# Fitting an antibody to a DUF1871 protein

The target is a DUF1871 family protein from Xanthomonadaceae. Its binding site spans two loops and the neighbouring helices, mixing hydrophobic and charged side chains.

Target sequence: MSGRPRRSQAELRRAVGEVLHYLWDPIGVADVPDARSEYDAYADRIFAMLVHGSSERDIATALQDIAQQQMGLHGTEPHADRIARTLTAWREAAPGQE

The binder is an antibody Fv, made of heavy-chain and light-chain variable domains.

Starting design: VH: EVQLVESGGGLVQPGGSLRLSCAASGFTFSYIWMHWVRQAPGKGLEWVASILAKGNYPYYADSVKGRFTISADTSKNTAYLQMNSLRAEDTAVYYCARDLPFAGSKRGSGFGYWGQGTLVTVSS VL: DIQMTQSPSSLSASVGDRVTITCRASQDTYSPLAWYQQKPGKAPKLLIYSDDNLQSGVPSRFSGSRSGTDFTLTISSLQPEDFATYYCQQFNGPTHKLTFGQGTKVEIK

Folding the sequences together gives this model.
């Protein structure tokens, strides 16, 4: 067993995936089992930002940009703010992230 | 500007087939849920089918399942409704509609954009 | 499946009246509900999305509310352009089905 950071980062990455799929879900596929992977690339990006210490504001901006630029959705700022708070709270609870 | 234009309606005999098109413009088609809703003469609105254009996630009302196929071609910004084994009760104006752009709500929270409809008449 | 019971089926009212239209869902799924206006020969127009949010460009005299499985559309002061048929619509996420109410025709006295 090589240490906590690998398990902690795996737990954080899984949490990011769950938050994006069930809570963020801007295109409405949370209830579509075959669509579980729709947000995986965005989860990888958000996870990397969290691990590298990006602020809550930077996370919210990234979510807004993804929704607007990749999905053509507008008016997502309050939702992105809530999701960014959730994601940064998960980072603060995970060992070895700071 | 968002626009939806249906076409392909007409008169068809029972048991026949018809393909409706919904040409879309003014938005990124691939990440939007598209819907078909029909209205029989003098009656209310009835949901028929939905699809997320990218990813091919189609869903149907029980009344049309197995007879109708919804599809999308993202390169043409067009959704389709293939209607087979048509019955008299399928006679209606068929609308295509787009789900709202996200505003903190799940899909199906409201259809913000509708086409003007195309009439399908199934008659002997 | 969720059934939407809309009432009344029709009503007559005068300009300036407060009008209330109700939809009841057969079960509570915590799913969002929308309200539409439709005039003869025209496509439906979205008024209210997600229970109580006013669609862009819709006058503020329109409002929506929810209490459990009861959903209400209110027109606070009816205007001549509000004579139309109104529909509610709910999405059921788990079954992916959408259901419309039967409609309410609002007529001028």
């Amino acid at each position: 067993m090589s240490g906590r950071p690998r398990r902690s980062q795996a737990e954080l990455r899984r949490a990011v995936g769950e938050v994006l799929h069930y809570l963020w879900d801007p295109i409405g596929v949370a209830d579509v089992p075959d669509a579980r992977s729709e947000y995986d690339a965005y989860a990888d990006r958000i996870f990397a930002m969290l691990v590298h210490g990006s602020s809550e504001r930077d996370i919210a901006t990234a979510l807004q940009d993804i929704a607007q630029q990749q999905m053509g959705l507008h008016g997502t700022e309050p939702h992105a703010d809530r999701i960014a708070r959730t994601l940064t709270a998960w980072r603060e609870a995970a060992p070895g992230q700071e | 500007e968002v626009q939806l234009v249906e076409s392909g309606g007409g008169l068809v005999q029972p048991g026949g087939s018809l393909r409706l098109s919904c040409a879309a413009s003014g938005f990124t088609f691939s990440y939007i849920w598209m819907h078909w809703v029909r209205q029989a003469p003098g009656k209310g609105l009835e949901w028929v089918a939905s699809i997320l254009a990218k990813g091919n996630y189609p869903y149907y009302a029980d009344s049309v399942k197995g007879r109708f196929t919804i599809s999308a071609d993202t390169s043409k910004n067009t959704a389709y409704l293939q209607m087979n084994s048509l019955r008299a009760e399928d006679t209606a104006v068929y609308y295509c509609a787009r789900d709202l752009p996200f505003a903190g709500s799940k899909r199906g929270s409201g259809f913000g954009y509708w086409g003007q409809g195309t009439l399908v008449t199934v008659s002997s | 499946d969720i059934q939407m019971t809309q009432s009344p089926s029709s009503l007559s009212a005068s300009v300036g009246d407060r009008v209330t239209i109700t939809c009841r869902a057969s079960q509570d799924t915590y799913s969002p509900l929308a309200w539409y206006q439709q005039k003869p020969g025209k496509a439906p127009k979205l008024l209210i999305y997600s229970d109580d949010n006013l669609q862009s460009g819709v006058p503020s005299r329109f409002s929506g509310s929810r209490s459990g499985t009861d959903f209400t559309l209110t027109i606070s002061s009816l205007q001549p352009e509000d004579f139309a048929t109104y529909y509610c619509q709910q999405f059921n996420g788990p079954t992916h089905k959408l259901t419309f109410g039967q409609g309410t025709k609002v007529e001028i006295k």

Residues are numbered sequentially along each chain, not by an antibody convention. Every structure and binding effect here is computed, and none is measured. Each trial is compared with the reference, the best design so far.

## The heavy-chain CDR3 and its neighbours

Trial 1 looks at heavy-chain Phe102 to Tyr, where the original ring rests against target Pro26, Leu73, Thr76 and His79. The predicted call is about the same binding, so the reference stays. The tyrosine only grazes target His74 and Gly75, and the contacts do not explain why the lost packing costs so little.

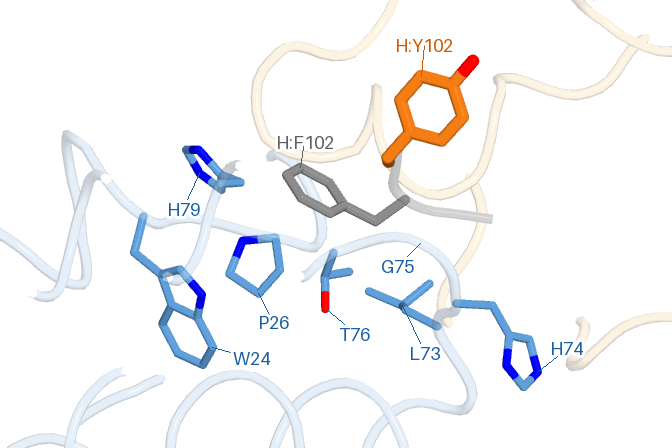
Heavy-chain Phe102 to Tyr near target Pro26, Leu73 and His79, with the old side chain gray, the new one orange and target residues blue. Each close-up shows one of several predicted models, with close polar atoms joined by dashes; some don't hold up in repeat predictions, and the text doesn't count them.

Trial 2 changes light-chain His96 to Tyr in CDR3. The histidine hydrogen-bonds to the backbone of target Asp31 and touches Asp31 and Val32. What happens to predicted binding is that it falls sharply. No reliable pose emerges, perhaps because the larger ring cannot fit.

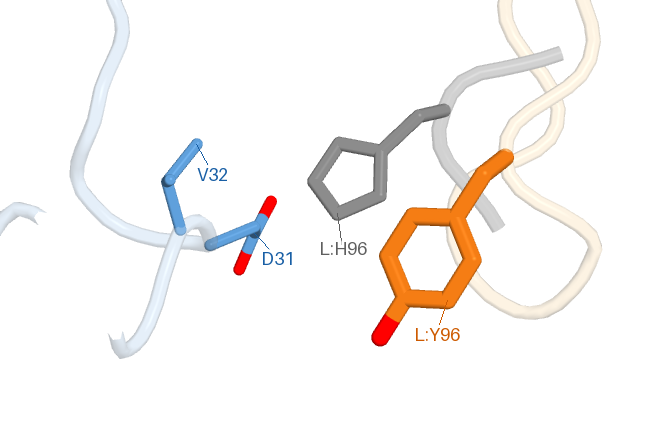
Light-chain His96 to Tyr, overlaid on the earlier pose beside target Asp31 and Val32.

Trial 3 changes heavy-chain Pro101 to Met, replacing a residue that just brushes target His74. Here is what that does to the binder: it lowers computed affinity. The complex is too uncertain to read, but a long side chain may suit this part of the loop poorly.

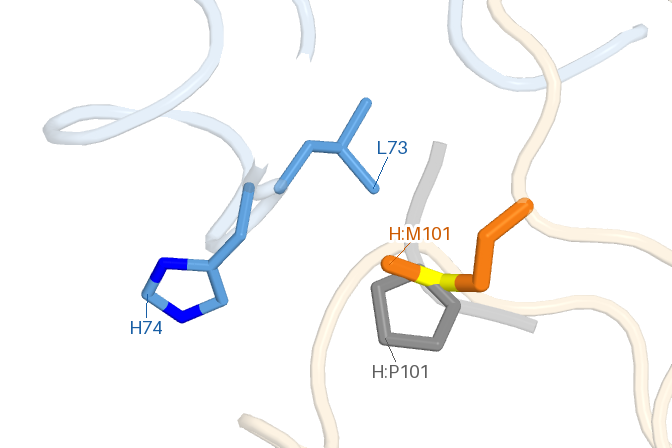
Heavy-chain Pro101 to Met near target Leu73 and His74.

Trial 4 changes heavy-chain Trp33 to Tyr in CDR1. The tryptophan hydrogen-bonds to the backbone of target Ile27 and leans on Val32. The model suggests this leaves affinity far lower, with no dependable pose. Tyrosine probably cannot reproduce the indole's combination of a broad face and a well-placed hydrogen-bond donor.

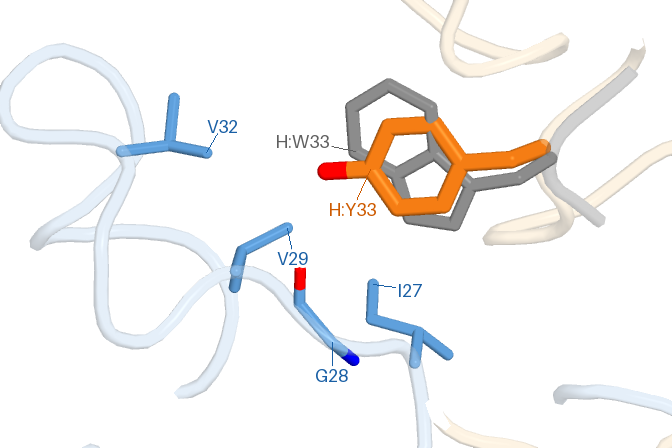
Heavy-chain Trp33 to Tyr, overlaid on the earlier pose beside target Ile27 and Val32.

Trial 5 pairs heavy-chain Ile32 to Leu with heavy-chain Phe102 to Tyr. The isoleucine skims target Met71 and Leu73, while the phenylalanine meets Pro26, Leu73, Thr76 and His79. The predicted call is enhanced binding, and both changes enter the reference.

The tyrosine keeps that packing except at target Leu73, and hydrogen-bonds to His79. The leucine grazes target Leu73, and heavy-chain Leu52 gains contact with target Ile27. Since the tyrosine alone is neutral, the benefit likely comes from the leucine or the pairing.

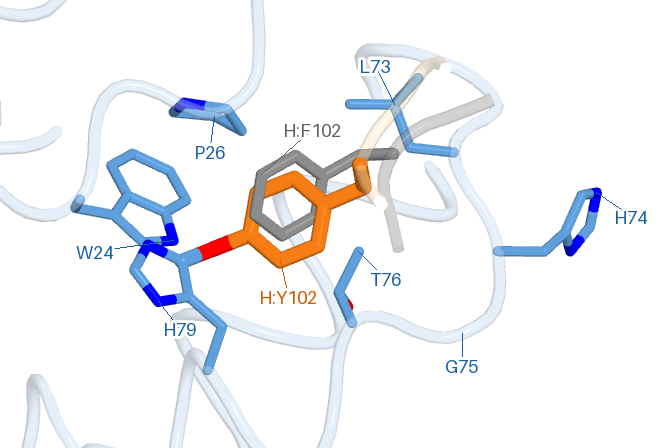
Heavy-chain Phe102 to Tyr near target Pro26, Thr76 and His79.

## Around the target's Ile27 to Val32 stretch

Trial 6 changes light-chain His96 to Asn, revisiting the contact with target Asp31 and Val32. What happens to modelled binding is that it rises, making this the reference. Asparagine keeps the backbone hydrogen bond and packing at target Asp31, suggesting a compact polar group is enough. Elsewhere, heavy-chain Leu32 settles against target Leu73, and heavy-chain Arg107 against target Gly28.

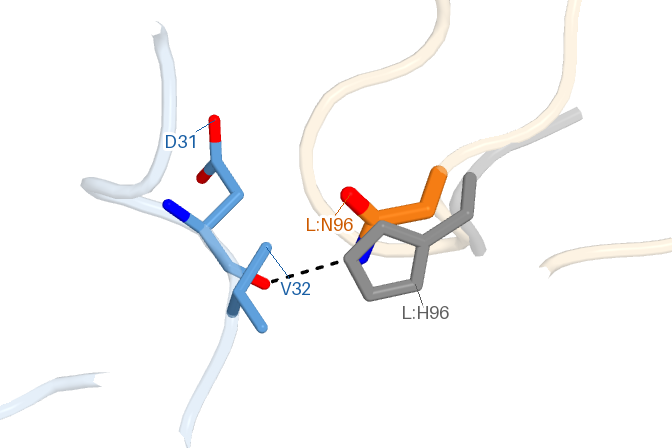
Light-chain His96 to Asn beside target Asp31 and Val32.

Trial 7 changes light-chain Gly93 to Thr, at a CDR3 position in faint contact with target Asp31. Here is the effect on the binder: predicted affinity drops. Threonine presses against that aspartate, but heavy-chain Leu32 loses its packing with target Leu73. Branching close to the backbone may distort the light-chain loop.

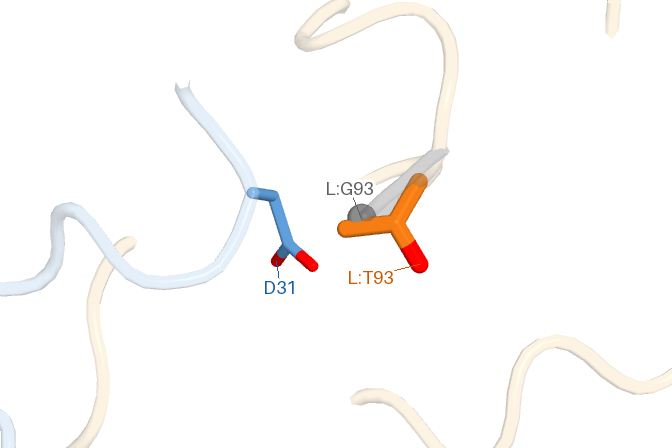
Light-chain Gly93 to Thr beside target Asp31.

Trial 8 combines heavy-chain Leu52 to Asn and Arg107 to Gly. The old residues lie against target Ile27 and Gly28, respectively. The model suggests the pair leaves affinity much lower, and it cannot place the binder reliably. Both changes plausibly remove packing, though their effects cannot be separated.

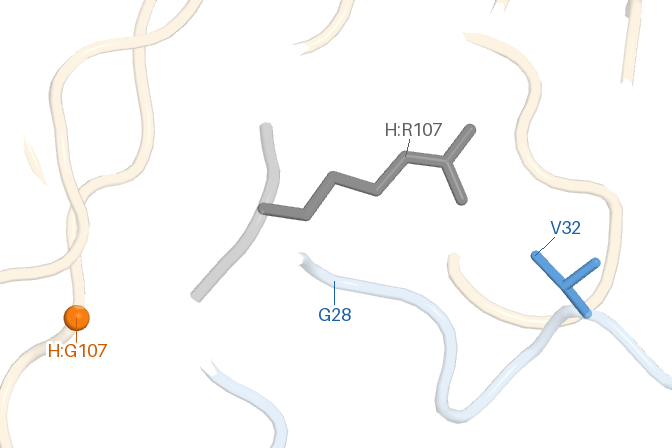
Heavy-chain Arg107 to Gly, overlaid on the earlier pose near target Gly28 and Val32.

Trial 9 looks at light-chain Gly93 to Lys, again at the fringe of target Asp31. The predicted call is stronger binding, and the lysine is kept.

It still only grazes the aspartate, so a salt bridge is not the explanation, though longer-range attraction might help. Heavy-chain Lys106 and Arg107 gain hydrogen bonds to the backbones of target Leu23 and Gly28, respectively. Meanwhile, heavy-chain Leu32 and Tyr102 lose packing with target Leu73 and Pro26. Threonine also loses the Leu73 contact, so that loss alone cannot explain its result.

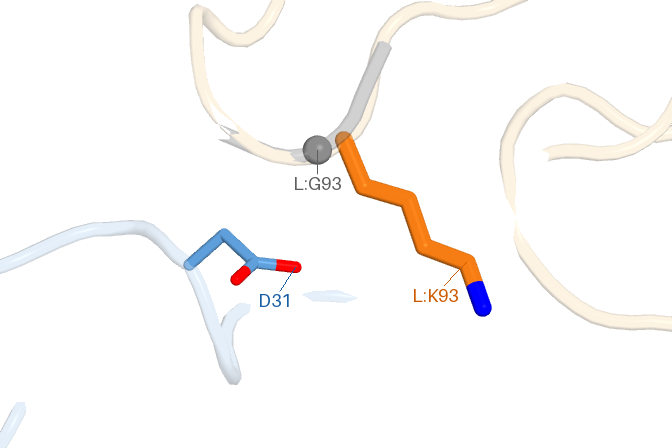
Light-chain Gly93 to Lys beside target Asp31.

## The heavy-chain CDR2 and CDR3 loops

Trial 10 combines heavy-chain Asp99 to Ala and Lys106 to Pro. The aspartate has no lasting target contact, while the lysine hydrogen-bonds to the backbones of target Leu23 and Trp24. What happens to computed binding is that it goes down.

Proline trades those bonds for packing against target Ile27 and Gly28, and heavy-chain Arg107 loses its packing there. The aspartate may support the loop's shape, but neither change is tested alone.

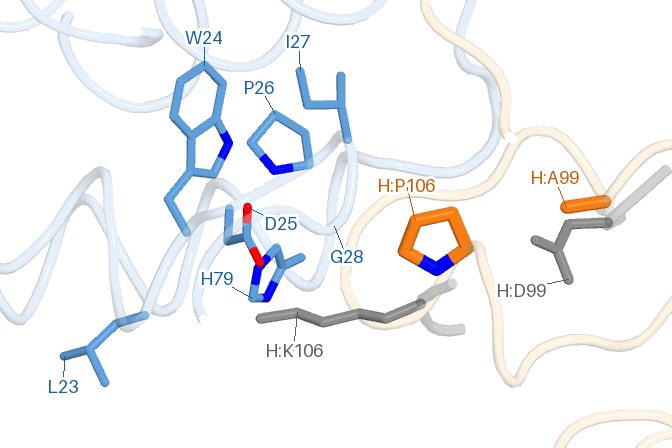
Heavy-chain Lys106 to Pro and Asp99 to Ala, with target Leu23, Trp24, Ile27 and Gly28.

Trial 11 changes heavy-chain Tyr57 to Phe in CDR2. The tyrosine lies across target Val32, Asp34, Ala35 and Glu38, and hydrogen-bonds to Glu38. Here is what removing its hydroxyl does: it lowers predicted affinity. Phenylalanine keeps the other contacts but loses the glutamate, which points to that hydrogen bond as valuable.

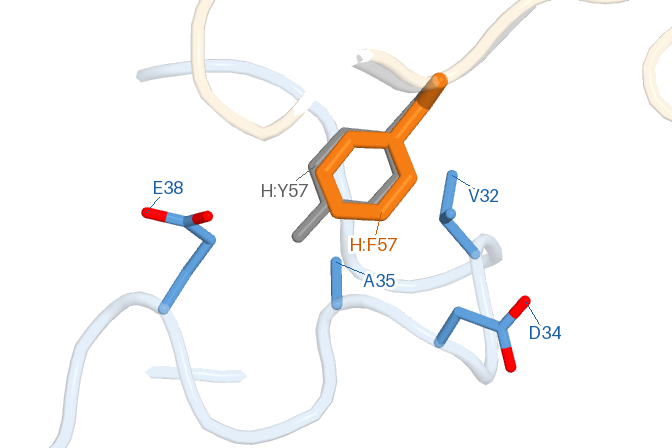
Heavy-chain Tyr57 to Phe beside target Val32, Asp34, Ala35 and Glu38.

Trial 12 pairs heavy-chain Ala103 to Pro with light-chain Leu33 to Val. The alanine brushes target His74 and Gly75, and the leucine makes no consistent target contact. The model suggests this leaves affinity lower than before. Neither new residue holds on to the target, and heavy-chain Lys106 loses its bond to target Leu23, possibly through altered loop shape.

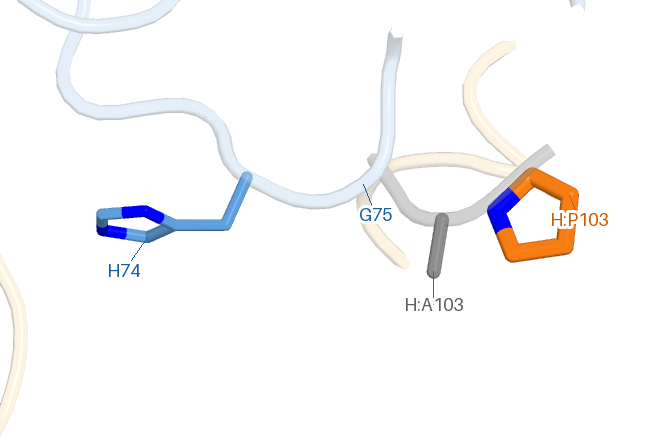
Heavy-chain Ala103 to Pro near target His74 and Gly75.

Trial 13 looks at heavy-chain Pro101 to Gly together with Lys106 to Pro. The old proline has no stable target contact, and the lysine bonds to the backbones of target Leu23 and Trp24. The predicted call is enhanced binding, and both changes join the reference.

The glycine forms a backbone-to-backbone hydrogen bond with target His74, while the new proline nestles against Pro26, Ile27 and Gly28. Heavy-chain Leu32 and Ala103 gain packing with target Leu73, and heavy-chain Tyr102 with target His74, although heavy-chain Arg107 loses its hydrogen bond. Glycine's flexibility may let the loop accommodate a proline that accompanies a loss in trial 10.

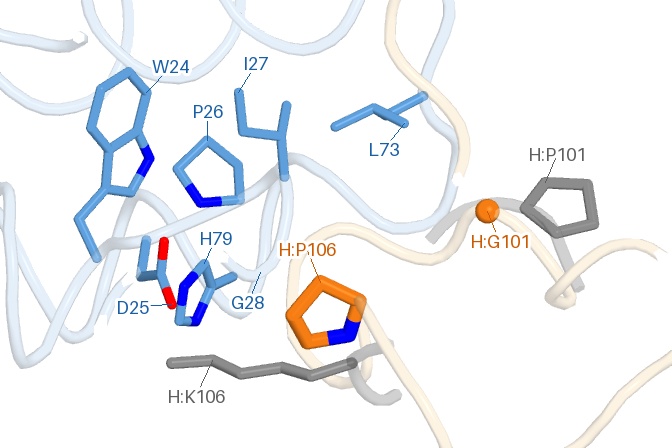
Heavy-chain Lys106 to Pro and Pro101 to Gly, with target Pro26, Ile27, Gly28 and Leu73.

Trial 14 combines heavy-chain Tyr57 to Asn and Gly104 to Thr. The tyrosine covers the target patch from Val32 to Glu38, and the glycine skims target His79 and Arg82. What happens to predicted binding is that it plunges, leaving no trustworthy pose. Losing the ring, crowding the CDR3 loop, or both could be responsible.

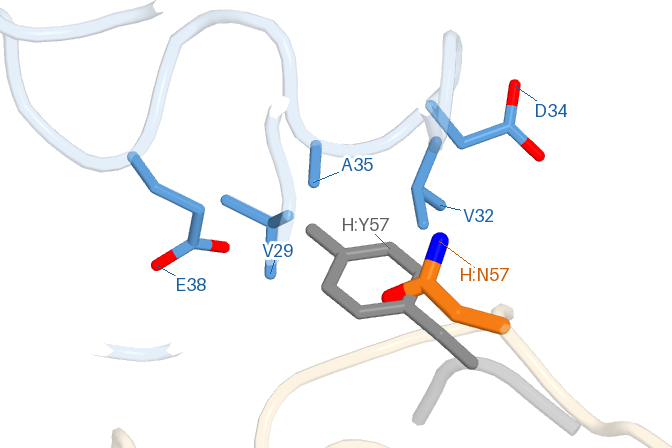
Heavy-chain Tyr57 to Asn near target Val32, Asp34, Ala35 and Glu38.

Trial 15 changes heavy-chain Gly101 to Trp and Pro106 to Phe. The glycine bonds to target His74, and the proline sits against target Pro26 through Gly28. Here is what the pair does: it greatly lowers modelled affinity. The placement is uncertain, but two bulky rings probably overcrowd a loop lying so close to the target.

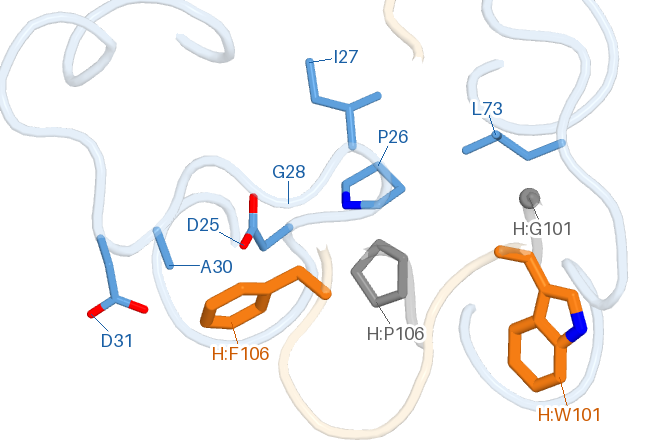
Heavy-chain Gly101 to Trp and Pro106 to Phe, overlaid on the earlier pose near target Pro26, Ile27, Gly28 and Leu73.

Trial 16 pairs heavy-chain Tyr102 to Asn with Arg107 to Thr, whose old side chains touch target His74 and Gly28, respectively. The model suggests this leaves affinity far lower, without a settled pose. One or both shorter side chains may fail to reach the target.

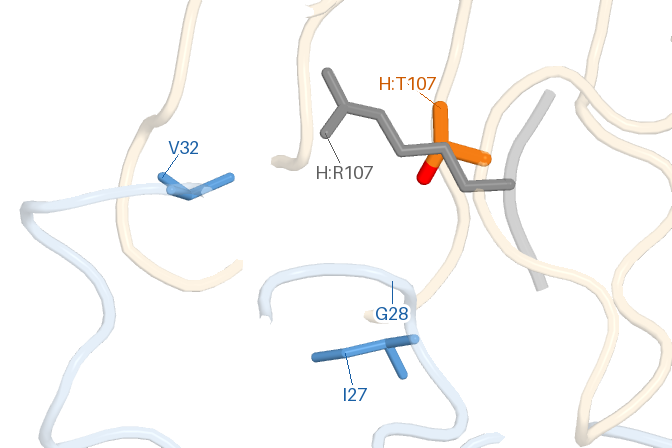
Heavy-chain Arg107 to Thr near target Ile27, Gly28 and Val32.

## The whole interface

The best design comes from trial 13 and is predicted to bind far better than the start. It carries heavy-chain Ile32 to Leu, Pro101 to Gly, Phe102 to Tyr and Lys106 to Pro, plus light-chain Gly93 to Lys and His96 to Asn.

Final design: VH: EVQLVESGGGLVQPGGSLRLSCAASGFTFSYLWMHWVRQAPGKGLEWVASILAKGNYPYYADSVKGRFTISADTSKNTAYLQMNSLRAEDTAVYYCARDLGYAGSPRGSGFGYWGQGTLVTVSS VL: DIQMTQSPSSLSASVGDRVTITCRASQDTYSPLAWYQQKPGKAPKLLIYSDDNLQSGVPSRFSGSRSGTDFTLTISSLQPEDFATYYCQQFNKPTNKLTFGQGTKVEIK

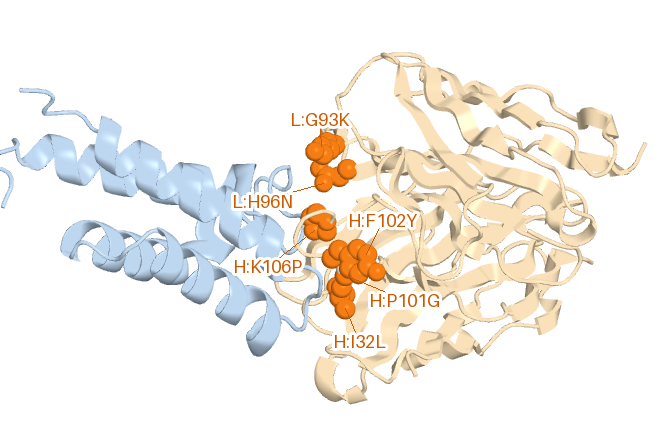
The final complex, with the target pale blue, the binder pale orange and side chains that differ from the start as orange spheres.

In this confidently modelled interface, heavy-chain Tyr31, Trp33, Leu52 and Tyr59 cover the surface around target Ile27 and Val32, and heavy-chain Lys54 forms a salt bridge with target Glu38. The predictions favor aromatics that both pack and donate a hydrogen bond, especially heavy-chain Trp33 and Tyr57.

In the heavy-chain CDR3, they favor Gly101 and Pro106 together, with an aromatic at 102, Ala103 joining Gly101 in bonding to the backbone of target His74, and heavy-chain Arg107 retained. On the light chain, they favor a small polar residue at 96 and lysine over glycine or threonine at 93.

They disfavor tyrosine at light-chain 96, bulk at heavy-chain 101, and trimming heavy-chain Trp33 or Tyr57. Shortening heavy-chain Leu52, Tyr102 or Arg107 also looks risky, though that evidence comes only from paired changes.